Q: The target is a Roadblock/LAMTOR2 domain-containing protein, with this sequence: MQETLDALREIPHVISVEFLDKENNNTGLSFQQLSALLNKKSRLTLIGNEGCAVFFENKSSIFLVRTEANVNLGAIDLLIDSLKKRA

The starting design is a 93-residue minibinder: PPSLSFEEMIQAALLHKQGRLPPSQVTPIPPPSASSAAAARRYRRTIRRNEELARRRGERAPVLRTWDRDAGGGGDGDDDAAGTSAYLLRLPQ

Where do they meet?

A: The binder's first helix lays F6, M9, I10 and A13 on a largely hydrophobic surface that includes target L29, L46, A53 and F55. A binder strand, through V63, R65 and W67, forms backbone hydrogen bonds with the target strand running from R43 to I47. The binder's second helix covers target I47 and reaches the loops beside it. All structures and binding effects described here are computational predictions, not measurements.

Q: Round 1 is L to R at position 14, in the binder's first helix. What happens?

A: The replacement is expected to reduce affinity sharply. Binder L14 rests against target Q33, while the arginine variant has no reliable bound pose. A long, charged side chain probably fits poorly near target L29 and L37.

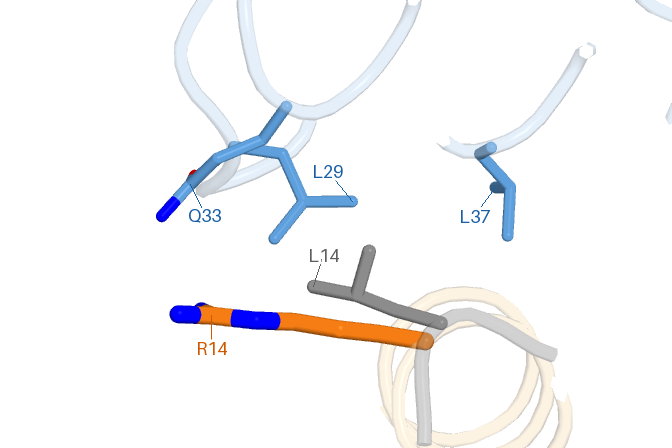
L to R at position 14, with the old side chain gray, the new one orange, and target L29, Q33 and L37 blue. Dashes in these pictures mark polar contacts in a single prediction; a bond that most other predictions lack is treated as absent in the text.

Q: What about D to E at position 70, in the loop after the binder's strand?

A: Predicted affinity hardly moves, so the starting design remains the current lead. Aspartate has no consistent partner, and the longer glutamate only grazes target K40, apparently too little for the opposite charges to matter.

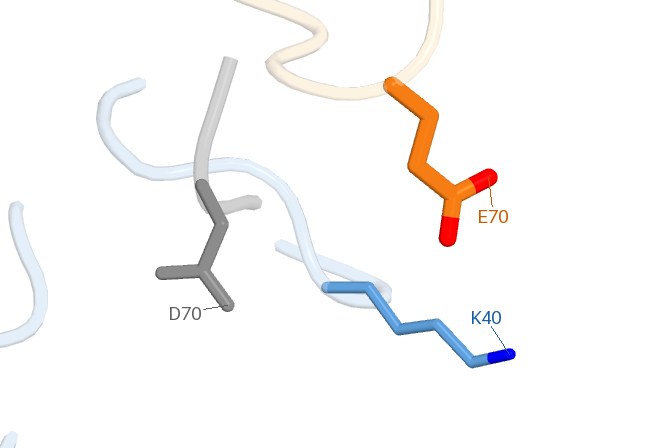
D to E at position 70 near target K40, with the old binder overlaid on the new pose.

Q: And next door, R to G at position 69?

A: Affinity is expected to stay about the same. Arginine just brushes target S42, whereas glycine hydrogen bonds to it through the backbone, and binder L14 gains contact with target L37. These additions bring no clear advantage, and arginine stays.

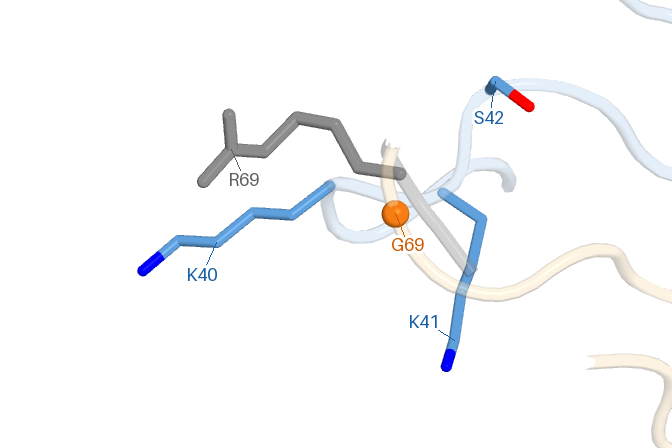
R to G at position 69, with target K40, K41 and S42.

Q: Round 4 is L to S at position 64, within the strand. How does it fare?

A: A large reduction in affinity is expected. Leucine sits against target L44 and L46, and with serine the binder cannot be placed confidently. A small polar group likely cannot supply the hydrophobic packing that supports the paired strands.

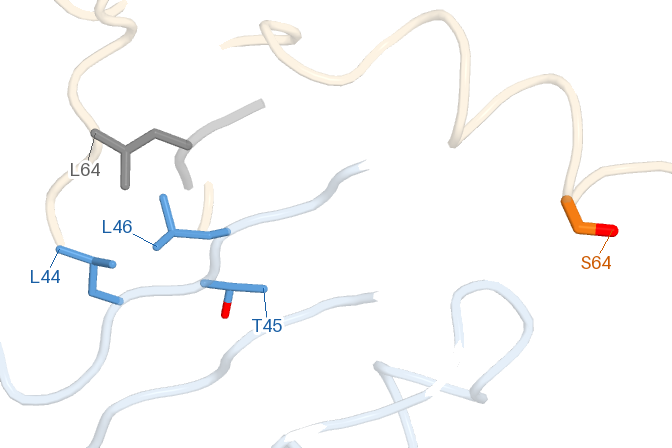
L to S at position 64, overlaid on the earlier pose beside target L44, T45 and L46.

Q: What does G to K at position 75, farther along the loop, do?

A: It is expected to reduce affinity. Glycine makes a glancing contact with target D81, and the lysine variant's pose is uncertain. So faint a contact explains little, though the loop may need glycine's flexibility or small size.

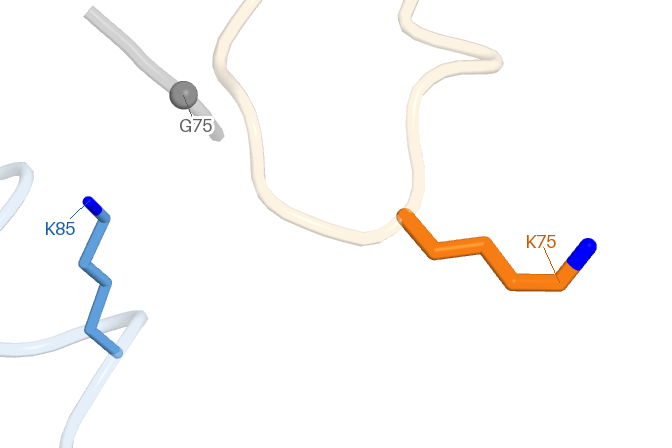
G to K at position 75, overlaid on the earlier pose near target K85.

Q: In the second helix, how about R to G at position 55?

A: Predicted affinity falls. Arginine lies against target I47 and A69 and hydrogen bonds to the latter's backbone. Glycine yields no dependable pose, perhaps because it both removes that side chain and loosens the helix.

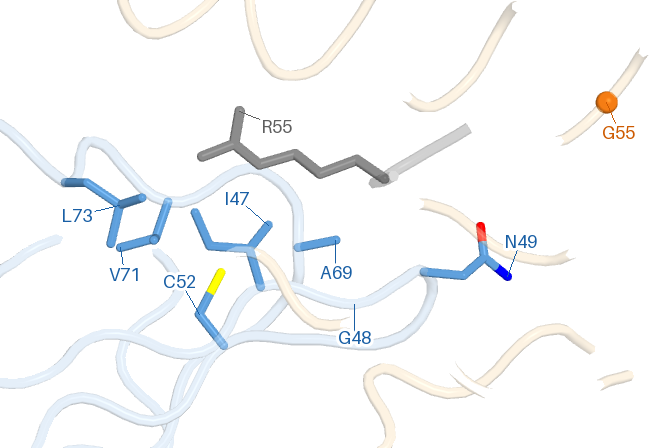
R to G at position 55, overlaid on the earlier pose among target residues including I47, N49 and A69.

Q: Round 7 makes D to Y at position 68, at the strand's end. What is the result?

A: This is expected to reduce affinity. Aspartate forms a salt bridge with target K41, which a bulky, neutral tyrosine cannot reproduce. That loss is a plausible cause, although the variant's placement is too uncertain to show new contacts.

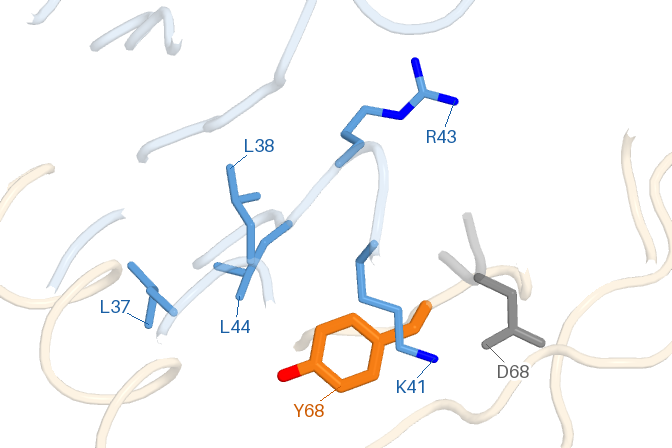
D to Y at position 68, overlaid on the earlier pose near target L38, K41 and R43.

Q: And A to H at position 54, in the second helix?

A: Expected affinity drops steeply. Alanine's backbone hydrogen bonds to that of target N49, while histidine gives no convincing complex. Where two backbones approach so closely, there may be no room for a ring.

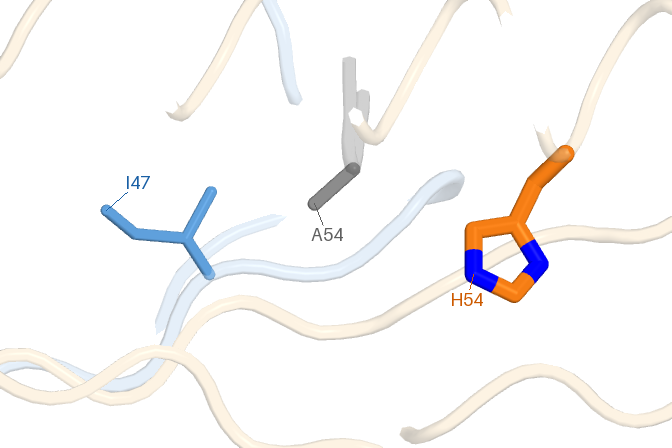
A to H at position 54, overlaid on the earlier pose near target I47.

Q: One helical turn back, what comes of E to A at position 51?

A: It is expected to enhance affinity greatly, and this variant becomes the current lead. Glutamate presses against target I47, which alanine only skims. Binder R44 now meets target G74, and binder R48 hydrogen bonds to the backbones of target A69 and V71. In exchange, binder R55 loses its hydrogen bond to target A69, and binder R65 its salt bridge to target D77. Removing a charge from beside a hydrophobic residue probably lets the helix settle more comfortably.

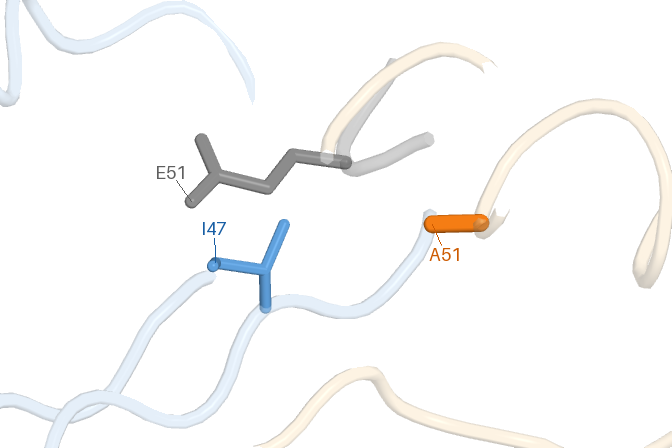
E to A at position 51 beside target I47, with the old binder overlaid on the new pose.

Q: With A51 carried forward, round 10 is I to L at position 47 of the same helix. What follows?

A: The replacement is expected to reduce affinity markedly. Binder I47 lightly touches the target's own I47, and the leucine variant has no reliable pose. The contacts do not explain so large an effect.

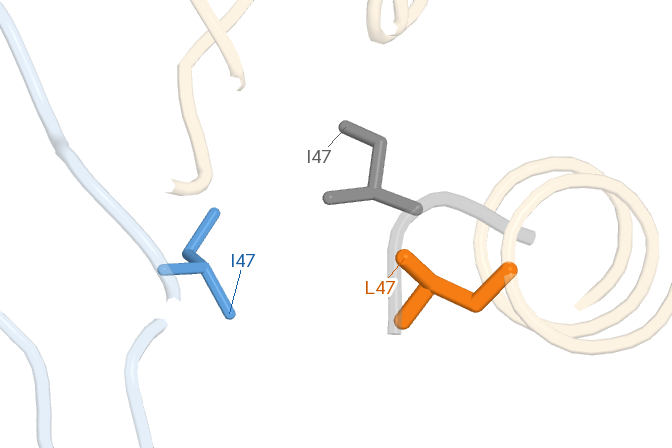
I to L at binder position 47, overlaid on the earlier pose beside target I47.

Q: Back in the first helix, what about L to S at position 14?

A: Reduced affinity is expected. Serine contacts target L29 where leucine meets target Q33, and binder V63 loses its packing against target I47. Since arginine also fares poorly, this position seems to prefer a hydrophobic side chain.

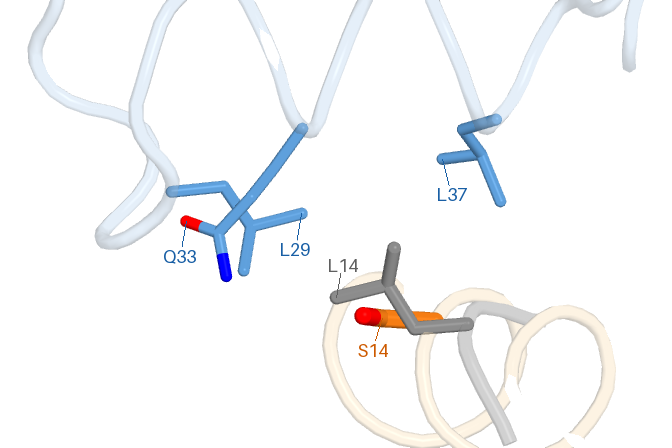
L to S at position 14, with target L29, Q33 and L37.

Q: How does D to E at position 68 compare with the current lead?

A: It is expected to reduce affinity severely. Glutamate keeps the charge that pairs aspartate with target K41, yet no trustworthy pose emerges. Together with the tyrosine result, this suggests that aspartate's short reach matters as well as its charge.

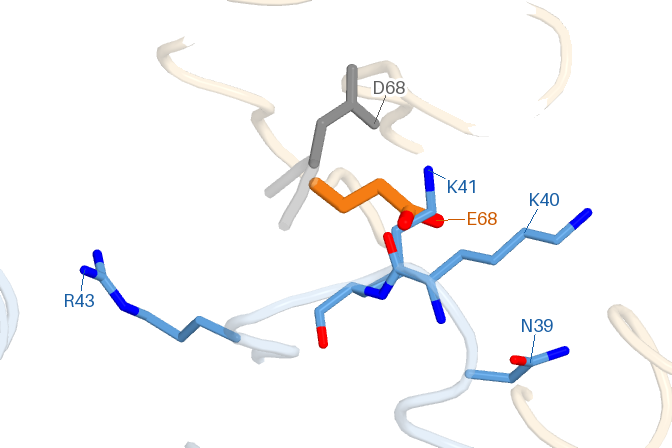
D to E at position 68, overlaid on the earlier pose near target N39, K40, K41 and R43.

Q: Round 13 is G to D at position 77, in the binder's loop. What changes?

A: Predicted affinity is essentially unchanged, and glycine stays. It grazes target L78 and D81, while aspartate finds no steady partner, so those light contacts appear dispensable.

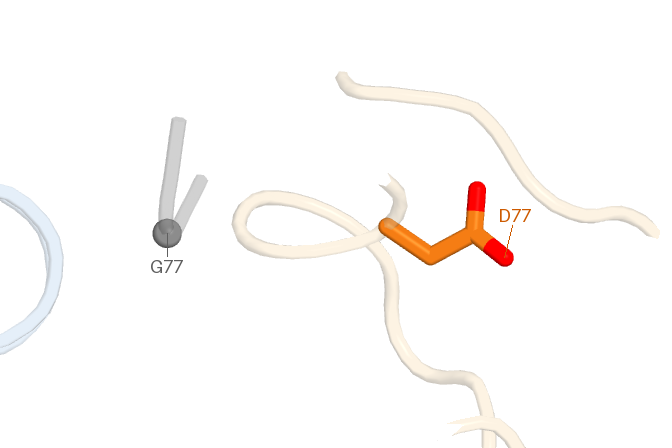
G to D at binder position 77, with the old binder overlaid on the new pose.

Q: What about P to V at position 62, near the strand's beginning?

A: A large enhancement in affinity is expected, making this the current lead, with A51 and V62. Proline scarcely reaches target I47, but valine nestles against both target L46 and I47, although binder V63 gives up its packing on the latter. Valine's branched side chain suits a strand, whereas proline constrains the backbone and lacks an amide hydrogen. Both packing and strand geometry may therefore contribute.

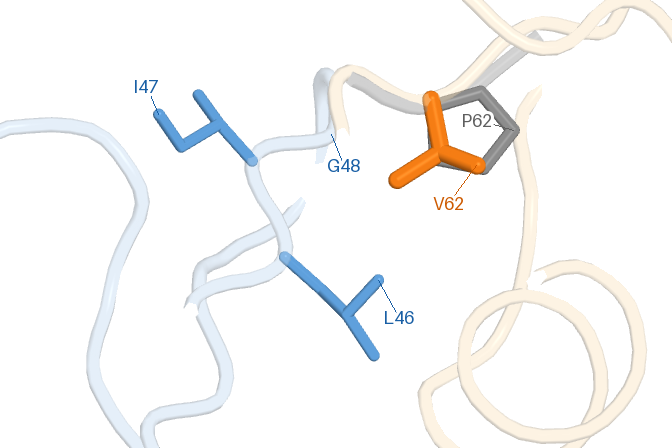
P to V at position 62, with target L46, I47 and G48.

Q: And from there, V to M at position 62?

A: Affinity is expected to hold level, so valine is kept. Methionine retains target L46 but not I47. Binder S3 gains a hydrogen bond to target E50, while binder T66 loses contact with target L44. Either hydrophobic residue seems a workable alternative to proline, so branching looks inessential.

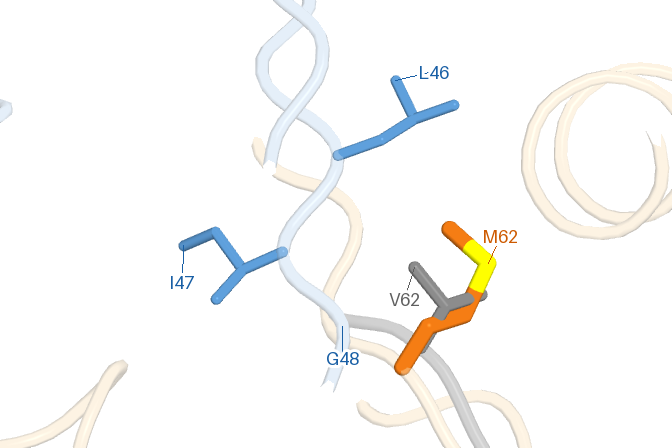
V to M at position 62, with target L46, I47 and G48.

Q: Round 16 is E to K at position 7, in the first helix. What is its effect?

A: No appreciable change in affinity is predicted, and glutamate remains. It lies against target G28, and lysine touches target T27 as well. Neither forms a salt bridge with the target, which may be why reversing the charge matters little.

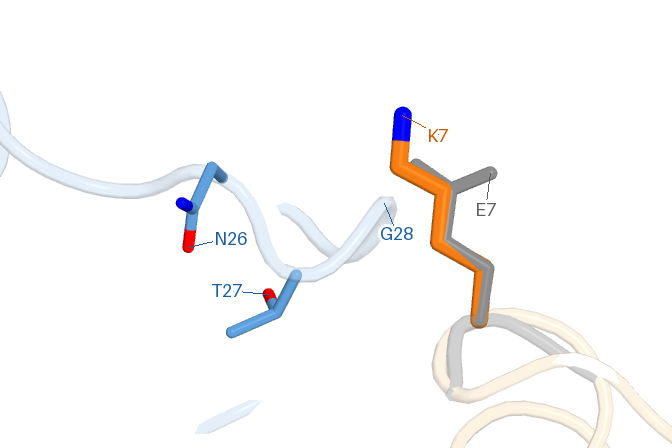
E to K at position 7, with target N26, T27 and G28.

Q: What does I to L at position 47 do in the current lead?

A: Here it is expected to enhance affinity, and it is kept. Leucine packs against target I47, which isoleucine only brushes. Binder F6 adds target I15 and binder V63 regains its packing on target I47, while binder I10 loses target L46. The only sequence difference from round 10 is valine in place of proline at position 62. Binder positions 47 and 62 both meet target I47, so valine may arrange that shared surface in a way that accommodates leucine.

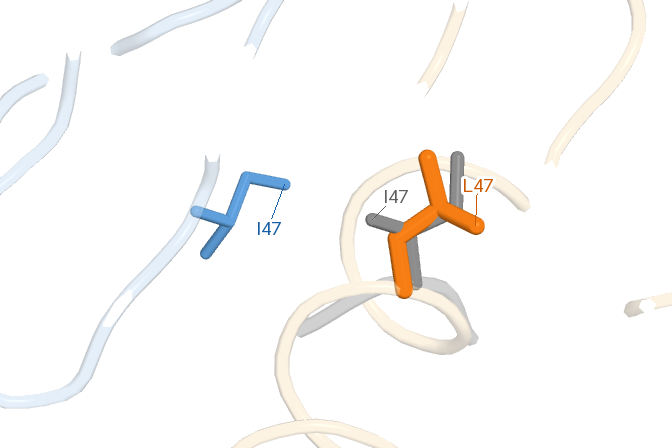
I to L at binder position 47, beside target I47.

Q: Which design ranks highest overall?

A: The one combining E to A at position 51, P to V at position 62 and I to L at position 47. Its interface is confidently modelled, and its expected affinity is far above that of the start. Its sequence is: PPSLSFEEMIQAALLHKQGRLPPSQVTPIPPPSASSAAAARRYRRTLRRNAELARRRGERAVVLRTWDRDAGGGGDGDDDAAGTSAYLLRLPQ

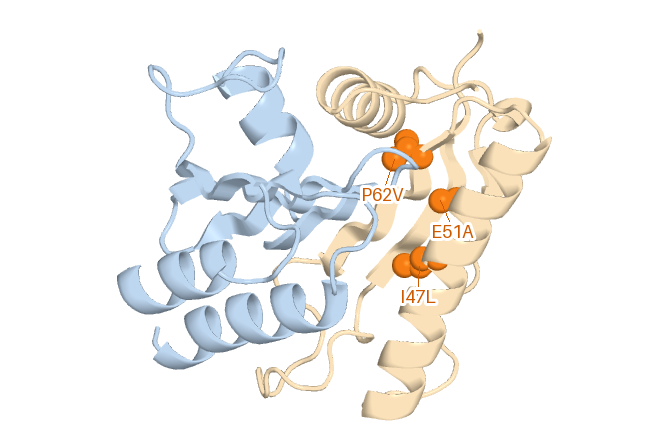
The whole final complex, with the target pale blue, the binder pale orange and side chains that differ from the start as orange spheres.

Q: So what does this target want from a binder?

A: The predictions favor a paired strand with hydrophobic side chains covering target L44, L46 and I47: valine or methionine at binder position 62 and leucine at 64. At the strand's end, they favor aspartate at 68, facing target K41. In the binder's first helix, leucine is preferred at 14. Binder F6, M9, I10 and A13 also supply packing, as does W67 in the strand, though no round tests them.

In the second helix, the predictions favor small alanines at 51 and 54, arginine at 55, and leucine at 47 once valine occupies 62. Binder R44 and R48 then add polar contacts with target D77 and the backbones of target A69 and V71.

They disfavor glutamate at binder position 51, proline at 62, serine at 14 or 64, arginine at 14, histidine at 54, glycine at 55, lysine at 75, and tyrosine or even glutamate at 68. Positions 7, 69, 70 and 77 tolerate the replacements tried, while the predicted gains all come from fitting side chains around target I47.